# Substitutions in a nanobody designed against a DUF2247 family protein

Target, a DUF2247 family protein from Rubinisphaera brasiliensis: MARRTIEVLENLNLLGWDVLIYGRQRGWVTIGDLNRFATTYLNSDLNDHQLRAVAKLTSAEKLPAWEIDHLPAQLGPNPLSRDSATADYWRLAKLVELHTQDLDWDEKVTQLESLAAEFGFPKDMQGCSRYSVGTADPLDEMESVIAKLKNQLGPG

Starting nanobody, numbered sequentially along the chain: QVQLVESGGGSVQAGGSLRLSCAASGVISDIYRLGWFRQAPGKQREFVAAISLLIDYPYYADSVKGRFTITRDNAKNTMYLQMDSLKPEDTAVYYCNARSLDDGNTVDDYWGQGTQVTVSS

The two are predicted to dock like this:
Amino acid sequence: MARRTIEVLENLNLLGWDVLIYGRQRGWVTIGDLNRFATTYLNSDLNDHQLRAVAKLTSAEKLPAWEIDHLPAQLGPNPLSRDSATADYWRLAKLVELHTQDLDWDEKVTQLESLAAEFGFPKDMQGCSRYSVGTADPLDEMESVIAKLKNQLGPG
Amino acid sequence: QVQLVESGGGSVQAGGSLRLSCAASGVISDIYRLGWFRQAPGKQREFVAAISLLIDYPYYADSVKGRFTITRDNAKNTMYLQMDSLKPEDTAVYYCNARSLDDGNTVDDYWGQGTQVTVSS
Repeated sequence: MARRTIEVLENLNLLGWDVLIYGRQRGWVTIGDLNRFATTYLNSDLNDHQLRAVAKLTSAEKLPAWEIDHLPAQLGPNPLSRDSATADYWRLAKLVELHTQDLDWDEKVTQLESLAAEFGFPKDMQGCSRYSVGTADPLDEMESVIAKLKNQLGPG
Repeated sequence: QVQLVESGGGSVQAGGSLRLSCAASGVISDIYRLGWFRQAPGKQREFVAAISLLIDYPYYADSVKGRFTITRDNAKNTMYLQMDSLKPEDTAVYYCNARSLDDGNTVDDYWGQGTQVTVSS
């Protein structure tokens, strides 16, 4: 059974409602994932308003954009949550997931190149390709990107 | 000022074992990878094993998987490479490496002076 990207975020203690909503819109988060997050991560300290917001996330396949935009506020401030950074949480998780896989060099670099494309060729990943640099191993560059993202996004 | 000092090298018969140590001295902030590299005579330096501190996960070159184990002891600022089932092909100078980010997000590498490992047939 393949480890899923959301589980990487969970293991890194980087899950938050904004991150889950962002991933939900992209098909990376299932209703089952939302239910598991709600029952495992949240305790009974939530007020009724917060519990209703969680119920909407766990009971619906898709929500209209206006409703999704309001849900993080109903759950309270999430110190990890920012619109401009939300894609970077998922990029970090996917890079970490790739880093842990036991793949040969060619396959791992190919997947790294696909990741860069998936996220629109971020500037910090310009060295994450066999085609862009002859001086550094793309997998070493991947590790430095992970380090920089964790420094930027880490809980704190 | 950071210094890495390897020890534990030596000569051993094929099939034998050695344990390398890498002691760190000085101030090392924001280290994200600890590793071992080796260089055989007439060859380029090659990756052996590393611990990613980003995910607390060891990883290995294919040539050493199942035979070598990398660990660390944070209390002693020391990293270890346990080398079992040694082959003559493992003969090399072994270097420990620490990789960090500085305040400007620039990657810095620190290298030890190396320790010789010789595996006889």

All structures and binding outcomes were computed, and none was measured.

(1) Relative to the starting sequence, the Y59R/L101F variant was predicted to bind far worse. In the starting binder, Y59 in CDR2 lay against target H99 and hydrogen-bonded to target E143, while L101 in CDR3 rested on target A147 and K148. The variant could not be placed reliably on the target. Either loss of the tyrosine or the bulkier phenylalanine may have been responsible, and the starting design remained the parent sequence.

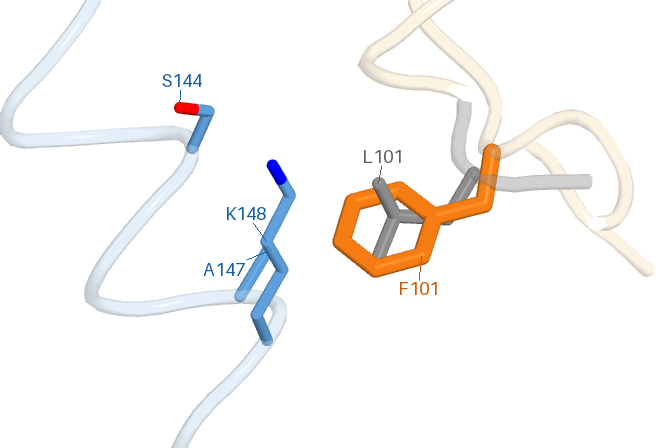
L101F overlaid on the parent pose, with the old side chain in gray, the new one in orange and target S144, A147 and K148 in blue. The close-ups each come from a single predicted structure, whose polar contacts are dashed; some don't hold up in repeat predictions, and the text doesn't count them.

(2) For the R33Y variant, predicted affinity fell sharply relative to the parent sequence. Binder R33 in CDR1 had formed salt bridges with target D140 and E143, acidic residues about one helical turn apart. A neutral tyrosine cannot supply the complementary charge, which may explain why no dependable binding mode emerged.

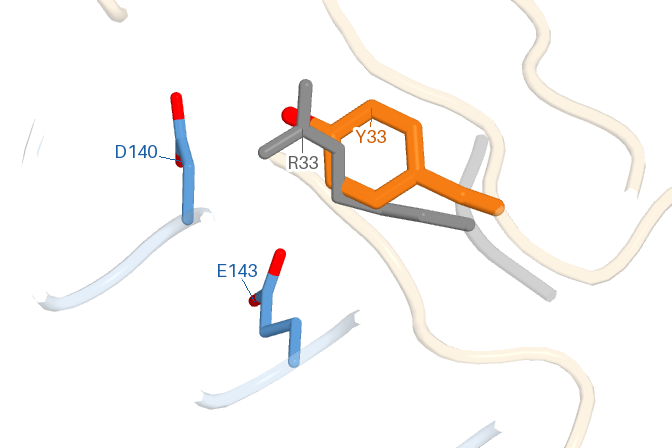
R33Y overlaid on the parent pose, beside target D140 and E143.

(3) The binder bearing L101F and N105T greatly underperformed the parent sequence in the predictions. Both original CDR3 residues had contacted target K148, with L101 also covering target A147, whereas the variant had no well-defined position. This second loss involving L101F suggested that an aromatic ring fitted poorly here, although that substitution was never tested alone.

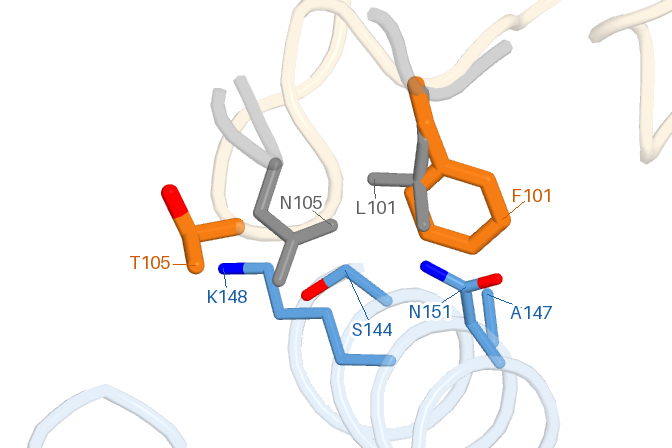
L101F and N105T overlaid on the parent pose, near target S144, A147, K148 and N151.

(4) Of the parent sequence and the S52G variant, the better predicted binder was the parent, by a wide margin. Binder S52 in CDR2 had only grazed target H99, so its contacts did not explain why the complex became uncertain. Glycine allows more backbone freedom and may have loosened the loop carrying binder L54, I55 and Y57.

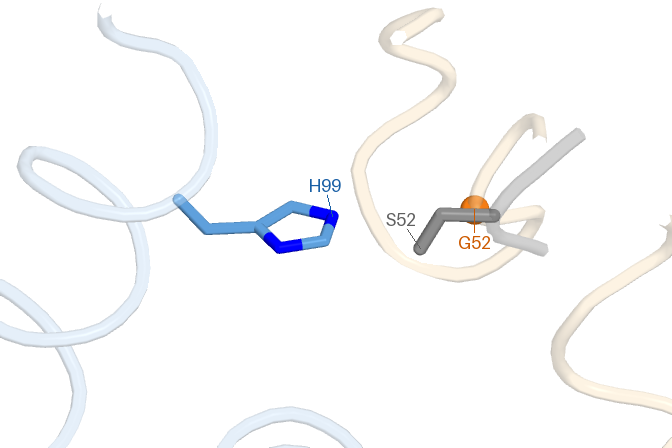
S52G beside target H99.

(5) As a variant of the parent sequence, R33H was predicted to be a much weaker binder. No reliable interface replaced the one in which R33 bridged target D140 and E143. Histidine is shorter than arginine and mostly uncharged at neutral pH. Together with R33Y, this suggested that the position needed positive charge and reach, which a polar ring did not offer.

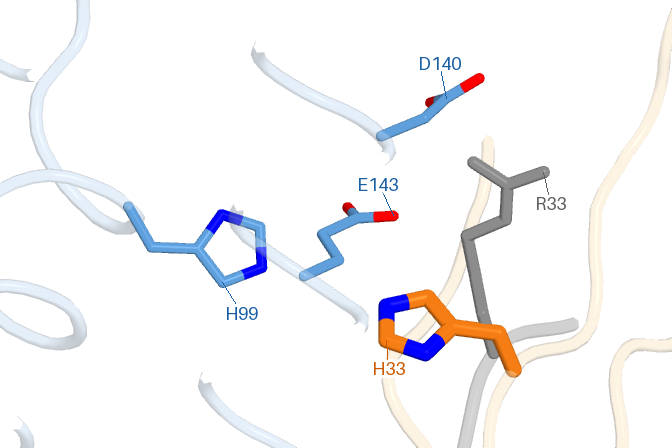
R33H overlaid on the parent pose, near target H99, D140 and E143.

(6) Once S52Q and L101I were made, the modelled interaction was severely undermined. In the parent, S52 had sat at the edge of target H99 and L101 against target A147 and K148, but the new contacts could not be established. Glutamine may have crowded a position suited to a small residue, or isoleucine, which branches closer to the backbone, may have fitted the target helix less well.

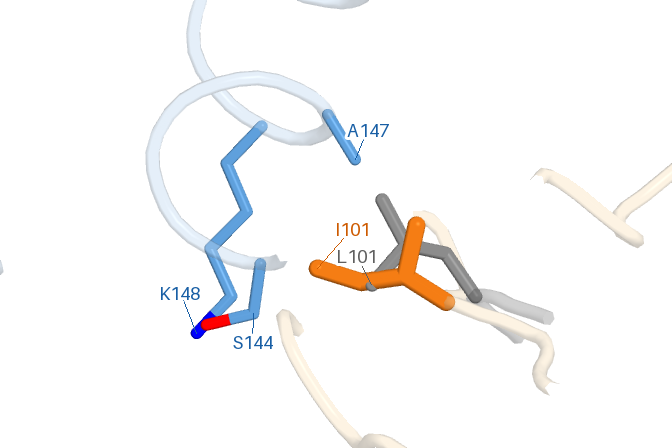
L101I overlaid on the parent pose, near target S144, A147 and K148.

(7) Relative to the parent sequence, I55Q was expected to bind far worse. Binder I55 in CDR2 had made a hydrophobic contact with target V96, and the variant found no convincing orientation. A polar amide was probably a poor partner for valine, whose side chain offers no hydrogen bonds to replace those made with water.

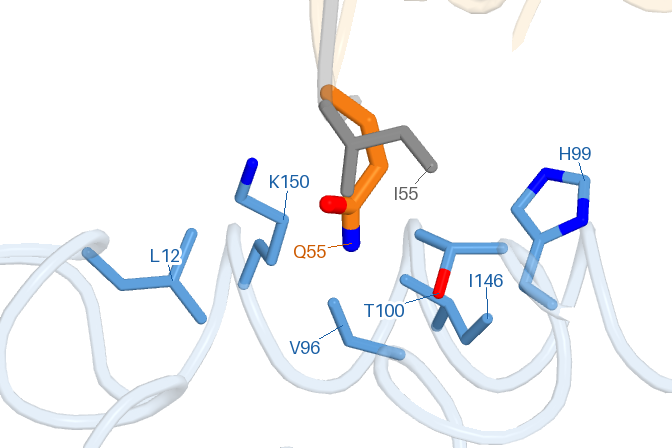
I55Q overlaid on the parent pose, among target L12, V96, H99, T100, I146 and K150.

(8) For the R33Y/L54W variant, computed affinity dropped far below that of the parent sequence. Binder L54 in CDR2 had nestled against target I146, A147 and K150, with a backbone hydrogen bond to K150. The variant's placement was unresolved. Because R33Y alone, which removed the charge facing target D140 and E143, had already caused a large loss, the effect of tryptophan could not be judged.

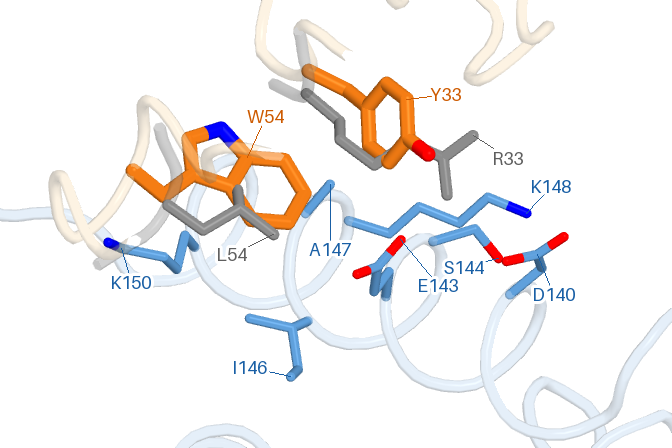
L54W and R33Y overlaid on the parent pose, near target D140, E143, I146, A147 and K150.

(9) The binder bearing R33H and I55Y was predicted to perform far worse than the parent sequence. It gave up both the arginine paired with target D140 and E143 and the isoleucine touching target V96, and yielded no trustworthy complex. R33H alone could account for the result, leaving open whether position 55 tolerated tyrosine.

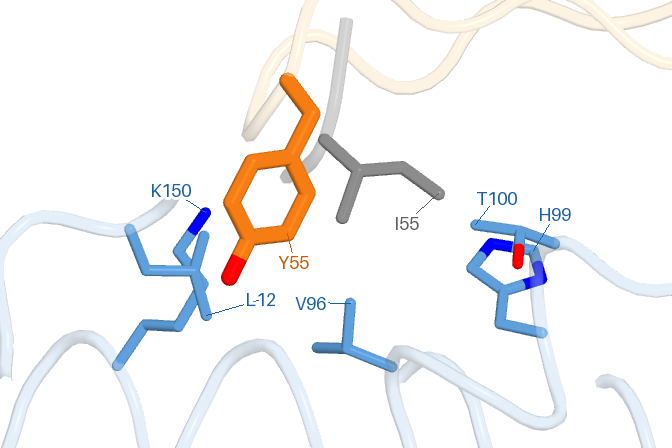
I55Y overlaid on the parent pose, among target L12, V96, H99, T100 and K150.

(10) Between the parent sequence and the R99N variant, the predictions strongly favored the parent. Binder R99 in CDR3 had lain against target D140 and formed a salt bridge with it. With the short, neutral asparagine, the binder had no settled position, possibly because it had lost side-chain length, positive charge or both.

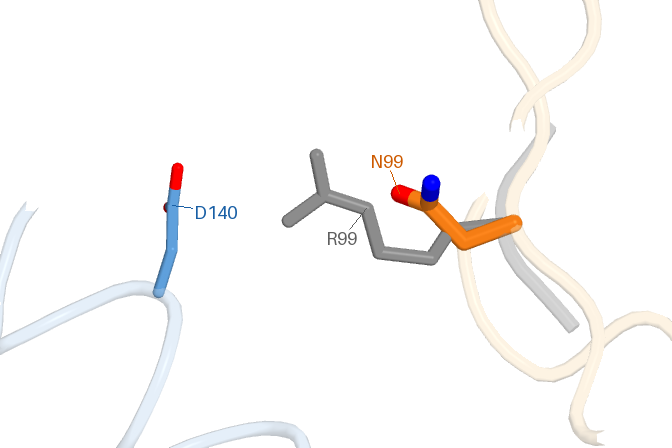
R99N overlaid on the parent pose, beside target D140.

(11) As a variant of the parent sequence, R99K was a stronger predicted binder. Unlike arginine, K99 kept no persistent contact with D140 or any other target residue, while binder Y59 gained packing against target E143. The salt bridge from position 99 was therefore dispensable. Lysine retains the length and charge that asparagine lacked, which may have supported the loop or complemented the nearby acidic surface, but the contacts did not fully explain the gain. This variant became the parent sequence.

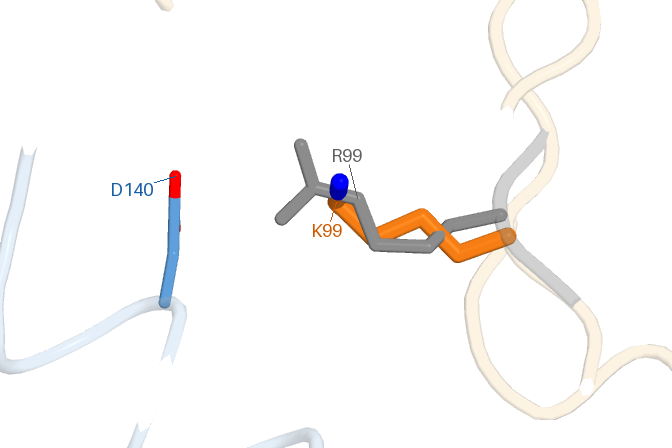
R99K beside target D140.

(12) Once Y32T and L54R were introduced into the new parent sequence, the predicted interaction was greatly weakened. Binder Y32 in CDR1 had covered target E143, S144 and A147, and L54 had met target I146, A147 and K150. The variant's contacts were indeterminate. Threonine may have been too small to replace the ring, or arginine may have been disfavored beside nonpolar residues and the positive K150.

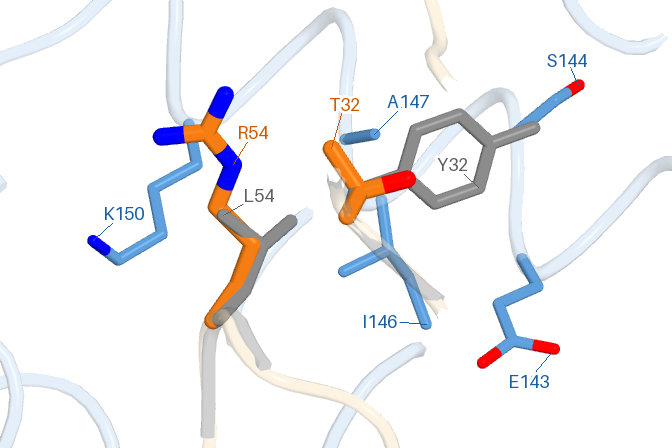
L54R and Y32T overlaid on the parent pose, near target E143, S144, I146, A147 and K150.

(13) Relative to the parent sequence, Y57F/Y59F was predicted to bind much more weakly. Binder Y57 had hydrogen-bonded to the backbone of target T100, and Y59 to target E143, with both also providing packing. Phenylalanine kept each ring and removed only its hydroxyl, yet the complex was no longer modelled reliably. At least one of these hydrogen bonds was therefore probably important.

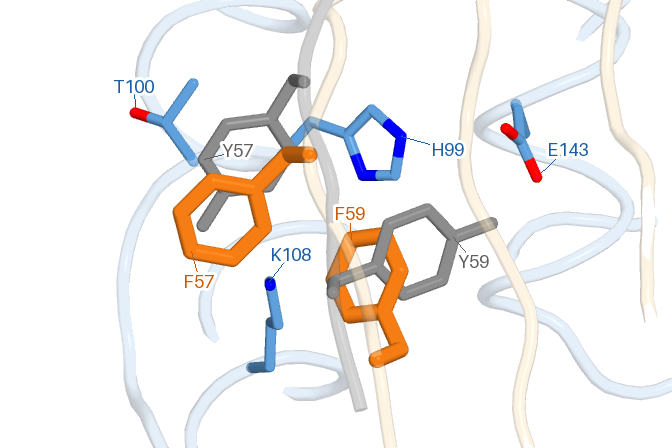
Y59F and Y57F near target H99, T100, K108 and E143.

(14) For the Y59Q/N105M variant, predicted affinity fell steeply from that of the parent sequence. Binder Y59 had engaged target H99 and E143, whereas N105 in this parent only brushed target K148, N151 and Q152. No clear binding mode remained. Every variant lacking Y59 fared badly, which pointed to the tyrosine, although each also carried a second substitution.

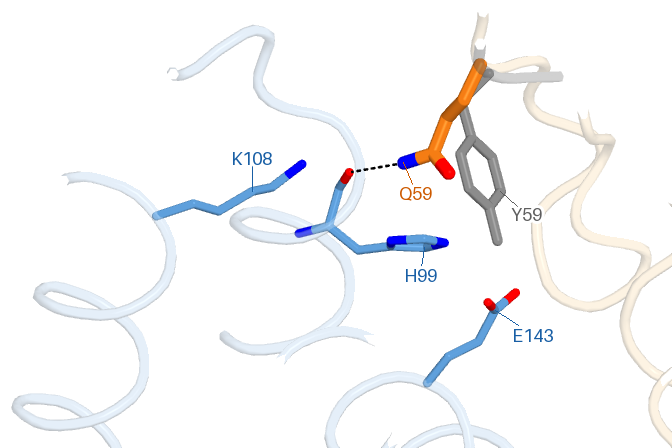
Y59Q near target H99, K108 and E143.

(15) The binder bearing L54T and D103G outperformed the parent sequence in the predictions. The smaller T54 preserved leucine's contacts with target I146, A147 and K150. Position 103 in CDR3 had no lasting target contact before or after, but binder N105 gained a backbone hydrogen bond to target K148. Glycine may have let the loop adjust, or threonine may have fitted better, and the two effects were not separated. Both substitutions were kept.

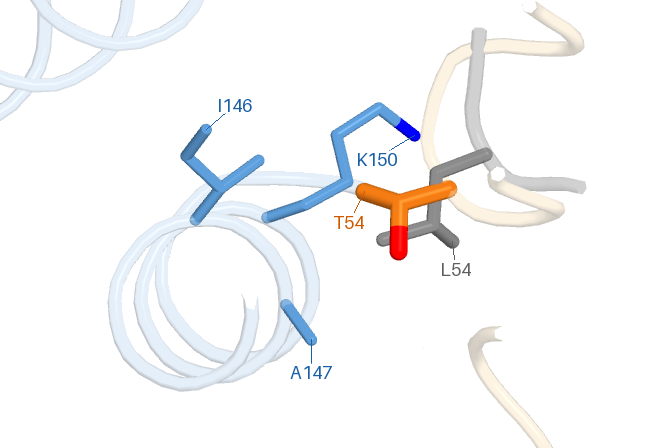
L54T against target I146, A147 and K150.

The best design carried L54T, R99K and D103G: QVQLVESGGGSVQAGGSLRLSCAASGVISDIYRLGWFRQAPGKQREFVAAISLTIDYPYYADSVKGRFTITRDNAKNTMYLQMDSLKPEDTAVYYCNAKSLDGGNTVDDYWGQGTQVTVSS

It was predicted to bind far better than the starting nanobody, and its interface was modelled with moderate confidence.

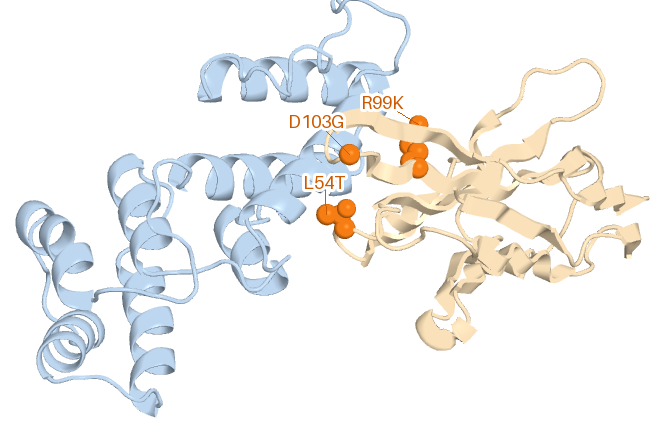
The final complex, with the target in pale blue, the binder in pale orange and side chains that differ from the start as orange spheres.

On this largely helical site, the predictions favored arginine at binder position 33 to pair with target D140 and E143, and a nonpolar residue such as isoleucine at 55 against target V96. They also favored serine over glycine at 52, and lysine at 99 ahead of arginine, with asparagine far behind. Each of these preferences rested on single substitutions.

Paired substitutions gave less direct support for binder tyrosines at 32, 57 and 59, the last two hydrogen-bonding to target T100 and E143, and for leucine at 101 against target A147 and K148. Threonine at 54 and glycine at 103 were favored in combination. A salt bridge from framework K65 to target D102 persisted but was not tested. The predictions argued most clearly against neutral rings at binder position 33, glycine at 52, glutamine at 55 and asparagine at 99, and more tentatively against replacing the interface tyrosines or reshaping L101.